Student: An aspartate in a loop of a bacterial TfoX N-terminal domain-containing protein meets both chains of an antibody Fv.

The target: MTDSEAEYTRVGHHISGAEQSQMFGKPCFKTGGKAFVSYFQDAMVFKLTGDAHTRALALDGAQLFDPSGKGRAMKEWVQVPFAYKDLWPELASAARQYIGG

The starting Fv: VH: QVHLVQSGSELKKPGASVKVSCKASGYNFISLTMKWVRQAPGQGLEWMGWIIIVTGKPAYAQGFTGRFVFSLDTSVDTAFLEISSLKTEDTGIYYCATLIATPVPGDPGSLTIHSVWGRGTLVTVSS VL: QSVLTQPPSASGTPGQSVNISCSGSSSLMRRDTLYWYQQLPGTAPKLLIYRYDKRPSGVPDRFSGSKSDTSASLAISGLRSEDEADYYCATFDTSGSRMLFGGGTKLTVL

Computed backbone of the complex, before any changes:
């Protein structure tokens, strides 16, 4: 397990009510059956809206999540590199708030 | 519009210190990081690192982990670069920069990315 | 050490097209985090292209980007004298947790 995977796991487990799971074969955390974060290629991926989405997408090296690599990026999911791990808890909390419950 | 206003040029002797400021202003300014970029005379661009605005935690690129300090004063929306023990090879233009995302006109479900750069601060270190 | 390599110069005539290349390792270039910056003489850099081929609003469509496994290309069509500038590619280097600039290409419009 890489440092980025370990940090993703730590951040996800600190979100109240979050359960580690999978989304279309990709790791995720869910609450109430709704996925709100994932992990991909040394980055944490967050389901975001509003100001959190806008701010995260503007980070250098951030991008819309496109796990297939075929230009079918998921509009609400922002991939944020491990270099910004100090932002991961805040972004995970925003993602949790977005999905409600 | 978002603007980054940098402090004026500096002329220093080797061994001195300098503190460059970068004040953010304008409506809709929201950013998670501020970056610093150096350009020595006649040379290319060099990322020095960034500071995370929410936490004030800096990250420095290799080669910038000693005499360079990034800091913030969020009460006046200002980032700072401090260089201590100045050397003649520190001569160059120092830029602050960030990226922002805005809605695409006519497609509010999509975002476009823009860069915002200060005009640069020339630091000259000469005996 | 991770490196982005650009030709040091390029030239073209008004109305023509030019391509500026940027090459690196496959691990650097496979991510969707490559940027192109224009630096007009005496000014700060300006973002032209992000994520290999996306233009910020307001950047003319005569600037376009493309990629392969180990390279990216900035294409400038309909060259104008005001395009004379330095052009830098940049990418996020996950192995070094940093942005990495290419060495820059000086474009002359003759």
């Amino acid at each position: 397990m890489t440092d980025s995977e370990a940090e993703y796991t730590r951040v996800g487990h600190h979100i109240s009510g979050a359960e580690q799971s999978q989304m279309f074969g990709k790791p995720c955390f869910k609450t109430g059956g709704k996925a709100f974060v994932s992990y991909f290629q040394d980055a944490m991926v967050f389901k975001l809206t509003g100001d959190a989405h806008t701010r995260a997408l503007a980070l250098d090296g951030a991008q819309l999540f496109d796990p297939s690599g075929k230009g079918r990026a998921m509009k609400e999911w922002v991939q944020v590199p491990f270099a910004y791990k100090d932002l991961w808890p805040e972004l995970a909390s925003a993602a949790r708030q977005y999905i409600g419950g | 519009q978002v603007h980054l206003v940098q402090s004026g040029s500096e002329l220093k002797k080797p061994g001195a210190s300098v503190k460059v400021s970068c004040k953010a202003s304008g409506y809709n300014f929201i950013s998670l990081t501020m970056k610093w970029v150096r350009q020595a005379p006649g040379q290319g661009l060099e990322w020095m690192g960034w500071i995370i605005i929410v936490t004030g935690k800096p990250a420095y690129a290799q080669g910038f982990t000693g005499r360079f300090v990034f800091s913030l004063d969020t009460s006046v929306d200002t980032a700072f670069l401090e260089i201590s023990s100045l050397k003649t090879e520190d001569t160059g233009i120092y830029y602050c920069a960030t990226l922002i995302a805005t809605p695409v006109p006519g497609d509010p479900g999509s975002l476009t990315i823009h860069s915002v750069w200060g005009r640069g601060t020339l630091v000259t270190v000469s005996s | 050490q991770s490196v982005l390599t650009q030709p040091p110069s390029a030239s073209g005539t008004p109305g023509q097209s030019v391509n500026i290349s940027c090459s690196g390792s496959s691990s650097l270039m496979r991510r969707d985090t490559l940027y192109w910056y224009q630096q007009l003489p005496g000014t700060a850099p300006k973002l032209l292209i992000y994520r290999y081929d996306k233009r910020p609003s307001g950047v003319p469509d005569r600037f376009s980007g493309s990629k392969s496994d180990t390279s990216a290309s900035l294409a400038i069509s309909g060259l104008r004298s005001e395009d004379e500038a330095d052009y830098y590619c940049a990418t996020f280097d996950t192995s070094g947790s940093r942005m990495l600039f290419g060495g820059g290409t000086k474009l002359t419009v003759l």

What surrounds that aspartate?

Tutor: Asp60 forms a salt bridge with H:Lys35 and touches H:Leu99, L:Phe92 and L:Met99. H: and L: mark the antibody's heavy and light chains, unprefixed residues are the target's, and numbering runs sequentially along each chain. All structures and outcomes here are computed predictions, not measurements.

Student: H:Leu32 rests against Arg55, Leu59 and Leu87. True or false: glycine in its place would outperform the incumbent, our best design so far.

Tutor: False, it is predicted to bind far worse. Glycine keeps no steady contact, the antibody shifts, and H:Val54 leaves Glu90. Lost bulk and a looser loop may both contribute.

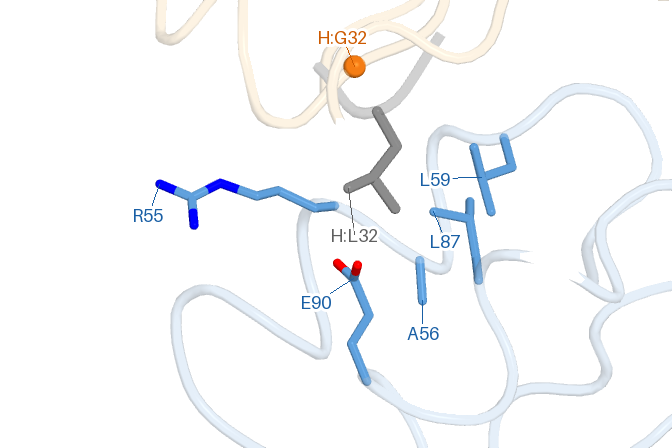
Glycine (orange) in place of H:Leu32 (gray), with target residues including Arg55, Leu59 and Leu87 in blue. Throughout, dashed lines are the polar contacts of just the one model drawn; some don't hold up in repeat predictions, and the text doesn't count them.

Student: H:Leu111 touches Leu57. Does methionine in its place make a poorer binder?

Tutor: No, an equivalent one in the prediction. Methionine touches Thr54 instead, apparently an even trade.

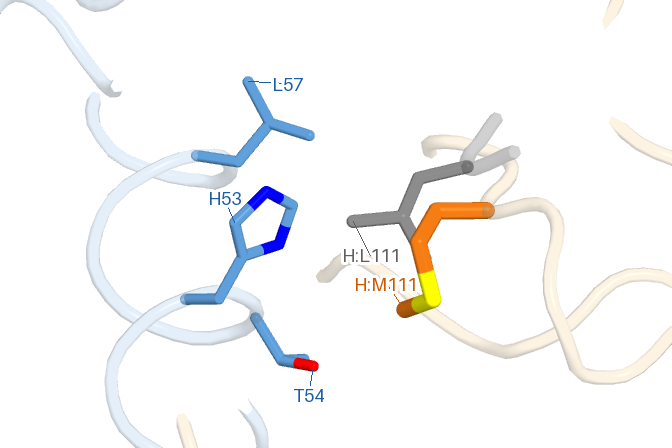
Methionine in place of H:Leu111, with His53, Thr54 and Leu57.

Student: H:Ile113 grazes Leu57 and Ala58. Would phenylalanine in its place leave binding unaffected?

Tutor: No, predicted binding drops. The ring leans on Leu57, but H:Leu99 loses Asp60, so the added bulk may disturb its neighbors.

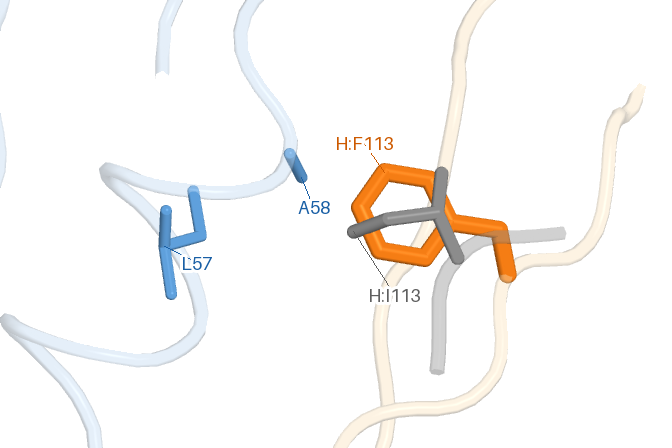
Phenylalanine in place of H:Ile113, with Leu57 and Ala58.

Student: H:Thr33 lies against Tyr84. True or false: tryptophan in its place would beat the incumbent.

Tutor: False, the two are expected to tie. Tryptophan hydrogen-bonds to the Ala58 backbone and touches Leu59 and Asp60, but H:Val54 loses Glu90 and L:Phe92 loses Ala83. Gains and losses seem to cancel.

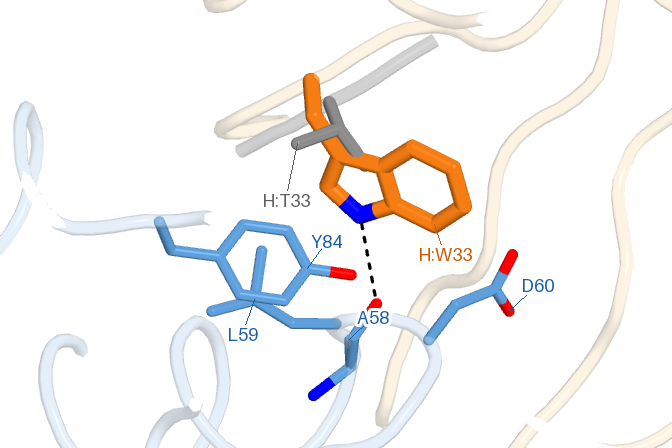
Tryptophan in place of H:Thr33, with Ala58, Leu59, Asp60 and Tyr84.

Student: L:Thr33 just brushes Gly61. Is the mutant with isoleucine there a poorer binder?

Tutor: No, it is modelled as equivalent. Isoleucine settles against Gly61, probably too small a gain to matter.

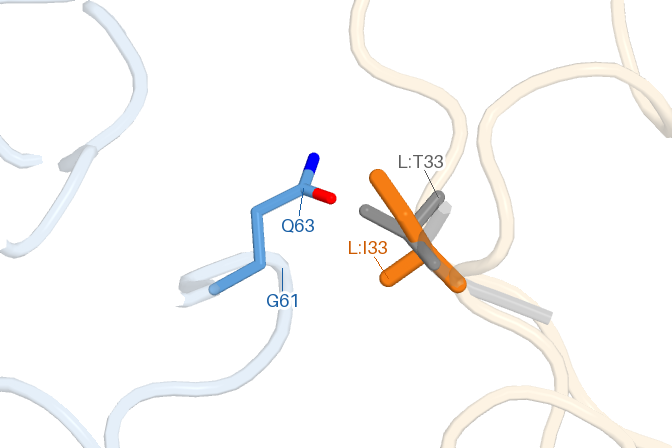
Isoleucine in place of L:Thr33, with Gly61 and Gln63.

Student: L:Arg31 has no lasting contact with the target. Is it true that serine in its place would leave binding unaffected?

Tutor: Yes, predicted binding is essentially unaffected. Serine makes no steady contact either, which presumably explains it.

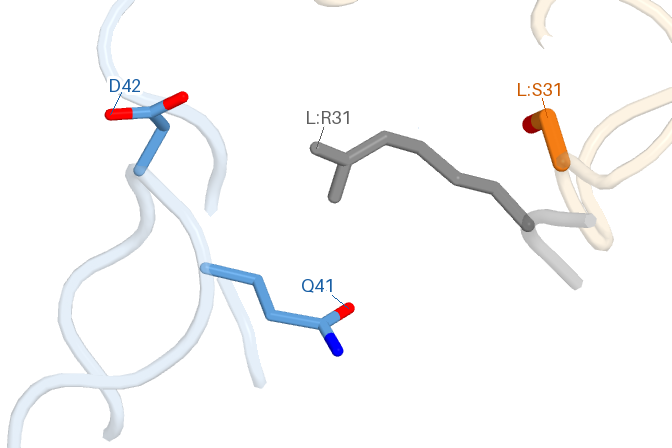
Serine in place of L:Arg31, with Gln41 and Asp42.

Student: H:Ile52 meets Leu87. True or false: valine in its place would outperform the incumbent.

Tutor: False, the prediction is a tie. Valine still reaches Leu87, so the shorter side chain seems sufficient, although H:Leu111 loses Leu57.

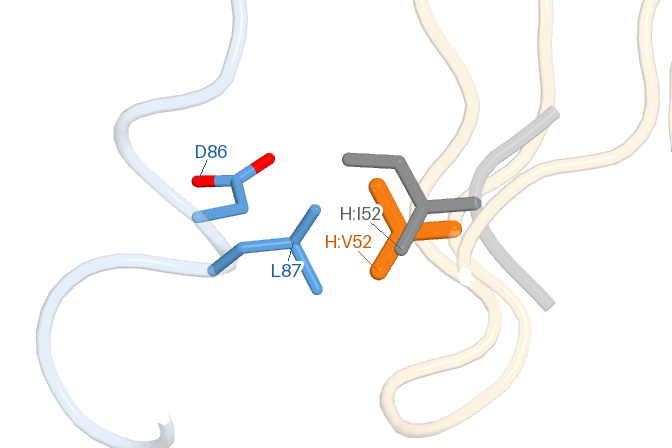
Valine in place of H:Ile52, with Asp86 and Leu87.

Student: Now take tryptophan in place of H:Thr33, valine in place of H:Trp50 and phenylalanine in place of L:Ser97. The threonine touches Tyr84, the serine Ala83, and H:Trp50 both. Is this mutant a poorer binder?

Tutor: Yes, it is predicted to be poorer, and it docks differently. H:Trp33 hydrogen-bonds to the Leu57 backbone and touches Asp60, L:Phe97 meets Arg55, and H:Val50 has no steady partner. Since H:Trp33 alone ties, losing the H:Trp50 ring is a plausible cause, but L:Phe97 or the combination could be responsible.

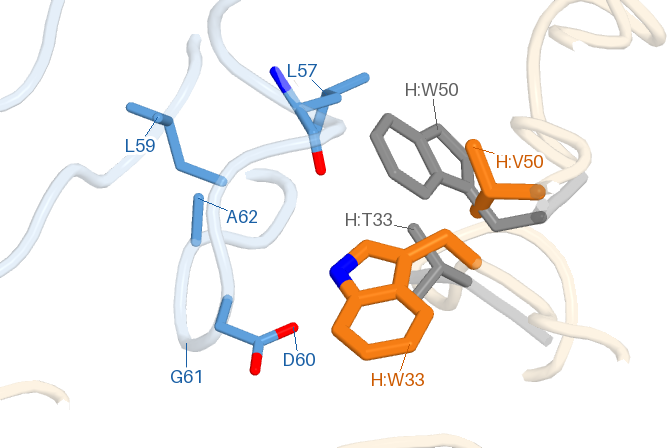
Tryptophan in place of H:Thr33 and valine in place of H:Trp50, with Leu57 and Asp60, the old binder overlaid on the new pose.

Student: H:Leu99 sits against Ala58 and Asp60. Would asparagine in its place leave binding unaffected?

Tutor: No, predicted binding rises, and this mutant becomes the incumbent. Asparagine stays against Ala58 and hydrogen-bonds to its backbone and to Asp60. An amide likely suits this polar spot at a helix end better than a hydrocarbon does. Nearby, H:Ile113 gains Ala58, L:Arg51 gains Leu57, and H:Leu111 moves from Leu57 to Thr54.

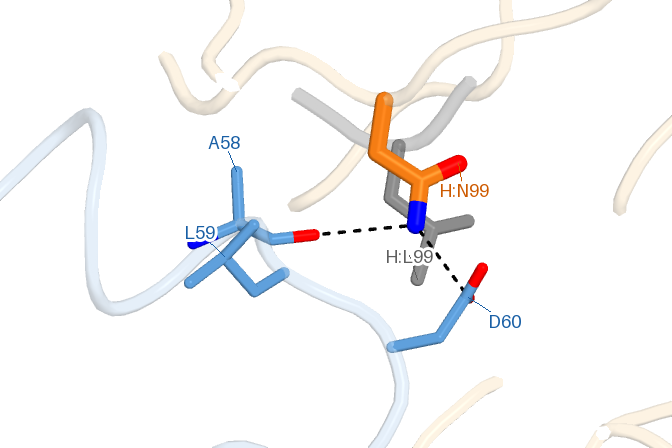
Asparagine in place of H:Leu99, with Ala58, Leu59 and Asp60.

Student: Next come phenylalanine in place of H:Gly109, alanine in place of H:Leu111 and asparagine in place of L:Asp32. The glycine has no steady partner, the leucine touches Thr54, and the aspartate hydrogen-bonds to Gln63. True or false: this mutant would outperform the incumbent.

Tutor: True, it is predicted to bind better, and all three replacements carry forward. H:Phe109 lies among Thr49, His53, Lys75 and Glu76, while H:Ala111 and L:Asn32 only graze the old partners. The L:Arg31 backbone hydrogen-bonds to Gln63, L:Thr33 gains Gly61 and L:Thr94 gains Asp42, though L:Phe92 loses Tyr84 and L:Arg51 its hydrogen bond to Leu57. The wider footprint may help, but no single replacement can take the credit.

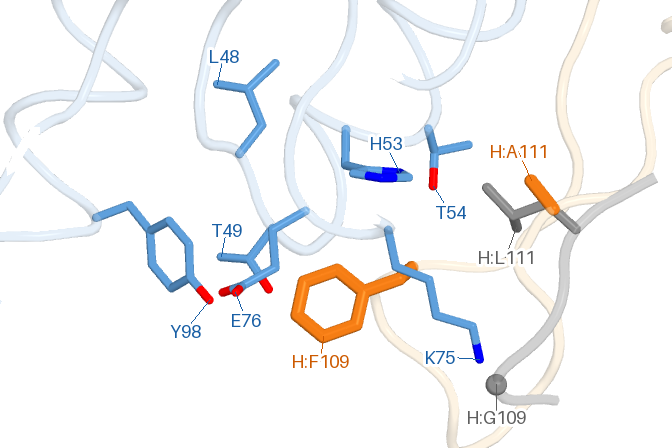
Phenylalanine in place of H:Gly109 and alanine in place of H:Leu111, with Thr49, His53, Thr54, Lys75 and Glu76, the old binder overlaid on the new pose.

Student: H:Thr55 makes no consistent contact. Is the mutant with isoleucine there a poorer binder?

Tutor: No, it is modelled as better and becomes the incumbent. Isoleucine reaches Asp86 and Leu87, and H:Ile52 gains Tyr84. This larger hydrophobic patch seems to outweigh H:Leu32 leaving Arg55 and Leu59, and H:Ile30 losing a backbone hydrogen bond to Arg55.

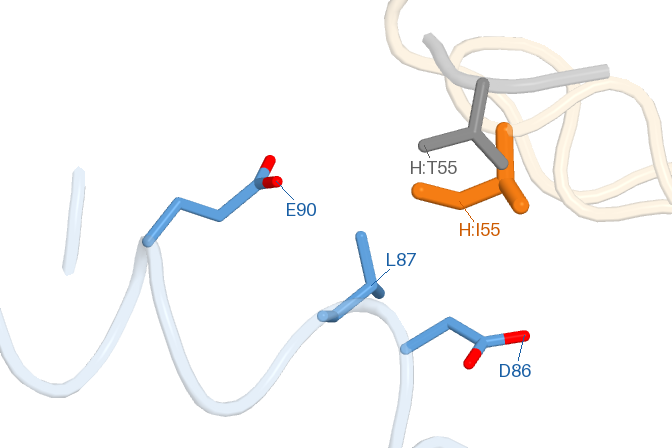
Isoleucine in place of H:Thr55, with Asp86, Leu87 and Glu90.

Student: L:Phe92 spans Asp60, Gly61, Pro81 and Ala83. Is it true that isoleucine in its place would leave binding unaffected?

Tutor: No, binding is expected to drop. Isoleucine keeps all but Ala83, and L:Thr94 loses Asp42. The broad ring probably bridges this surface better.

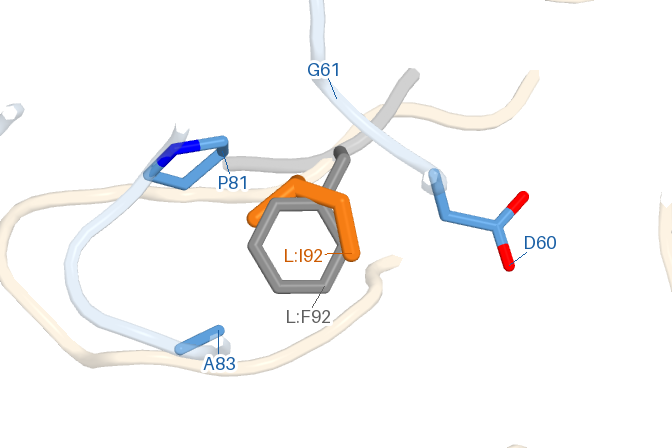
Isoleucine in place of L:Phe92, with Asp60, Gly61, Pro81 and Ala83.

Student: Consider arginine in place of H:Ser110, which brushes His53, with valines in place of L:Asn32, which grazes Gln63, and L:Thr94, which touches Asp42 and Pro81. True or false: this mutant would beat the incumbent.

Tutor: False, it is predicted to underperform. Arginine finds no steady partner, and both valines keep the old contacts. So little changes that the contacts don't explain the drop.

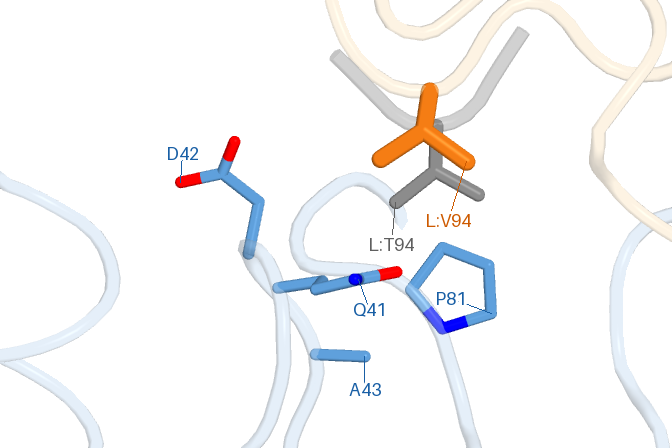
Valine in place of L:Thr94, with Asp42 and Pro81.

Student: H:Phe109 now touches Thr49, His53, Lys75, Glu76 and Tyr98. Does putting glycine back make a poorer binder?

Tutor: No, the computed binding is equivalent, and the incumbent keeps its phenylalanine. Glycine only skims His53, Leu64 and Lys75. H:Pro103 and H:Ala111 lose Thr54, and H:Pro108 loses its backbone hydrogen bond with Gly50, while H:Ser31 gains Arg55. Despite its many neighbors, the ring appears dispensable in this design.

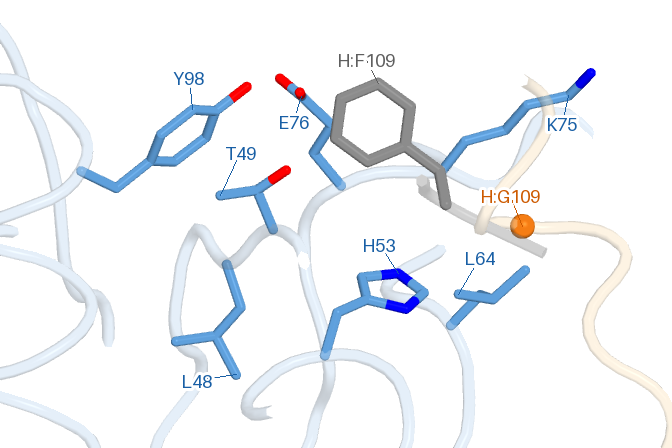
Glycine in place of H:Phe109, with Thr49, His53, Lys75, Glu76 and Tyr98.

Student: L:Arg51 lightly touches Leu57 and Leu64. Would leucine in its place leave binding unaffected?

Tutor: Yes, essentially unaffected in the prediction, so arginine stays. Leucine meets Gln63 while H:Pro103 loses Thr54, perhaps a balanced exchange.

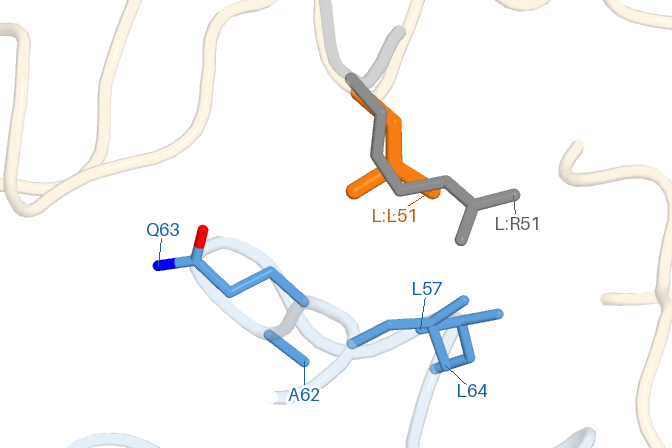
Leucine in place of L:Arg51, with Leu57, Gln63 and Leu64.

Student: Which design is best overall?

Tutor: The one with asparagine in place of H:Leu99, phenylalanine in place of H:Gly109, alanine in place of H:Leu111, isoleucine in place of H:Thr55 and asparagine in place of L:Asp32. It is predicted to bind far better than the start, with a confidently modelled interface.

Its sequence: VH: QVHLVQSGSELKKPGASVKVSCKASGYNFISLTMKWVRQAPGQGLEWMGWIIIVIGKPAYAQGFTGRFVFSLDTSVDTAFLEISSLKTEDTGIYYCATNIATPVPGDPFSATIHSVWGRGTLVTVSS VL: QSVLTQPPSASGTPGQSVNISCSGSSSLMRRNTLYWYQQLPGTAPKLLIYRYDKRPSGVPDRFSGSKSDTSASLAISGLRSEDEADYYCATFDTSGSRMLFGGGTKLTVL

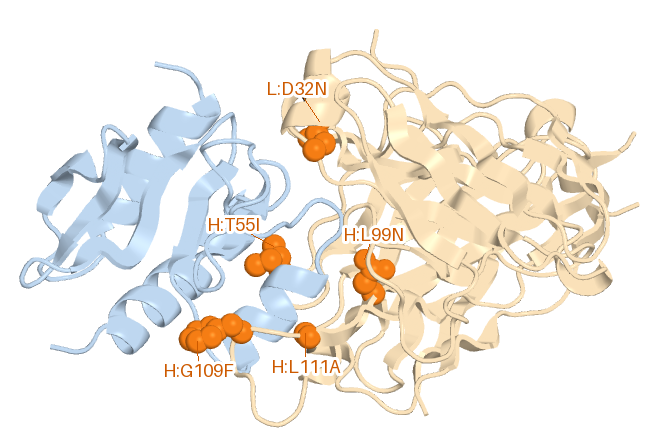
The final complex, with the target pale blue, the binder pale orange and side chains that differ from the start as orange spheres.

Student: So what does this target want from a binder?

Tutor: The predictions favor polar partners for Asp60: a positive charge at H:Lys35 and an amide at H:Asn99 that also reaches the Ala58 backbone. They favor an aromatic ring at L:Phe92 and, less certainly, at H:Trp50 over Ala83 and Tyr84. Beside Leu87 they favor branched hydrophobic side chains, as at H:Ile55 and H:Ile52, where valine also serves. The ring at H:Phe109 looks optional. They argue against glycine in place of H:Leu32 and phenylalanine in place of H:Ile113, at least in the starting design, and against trading the L:Phe92 ring for isoleucine.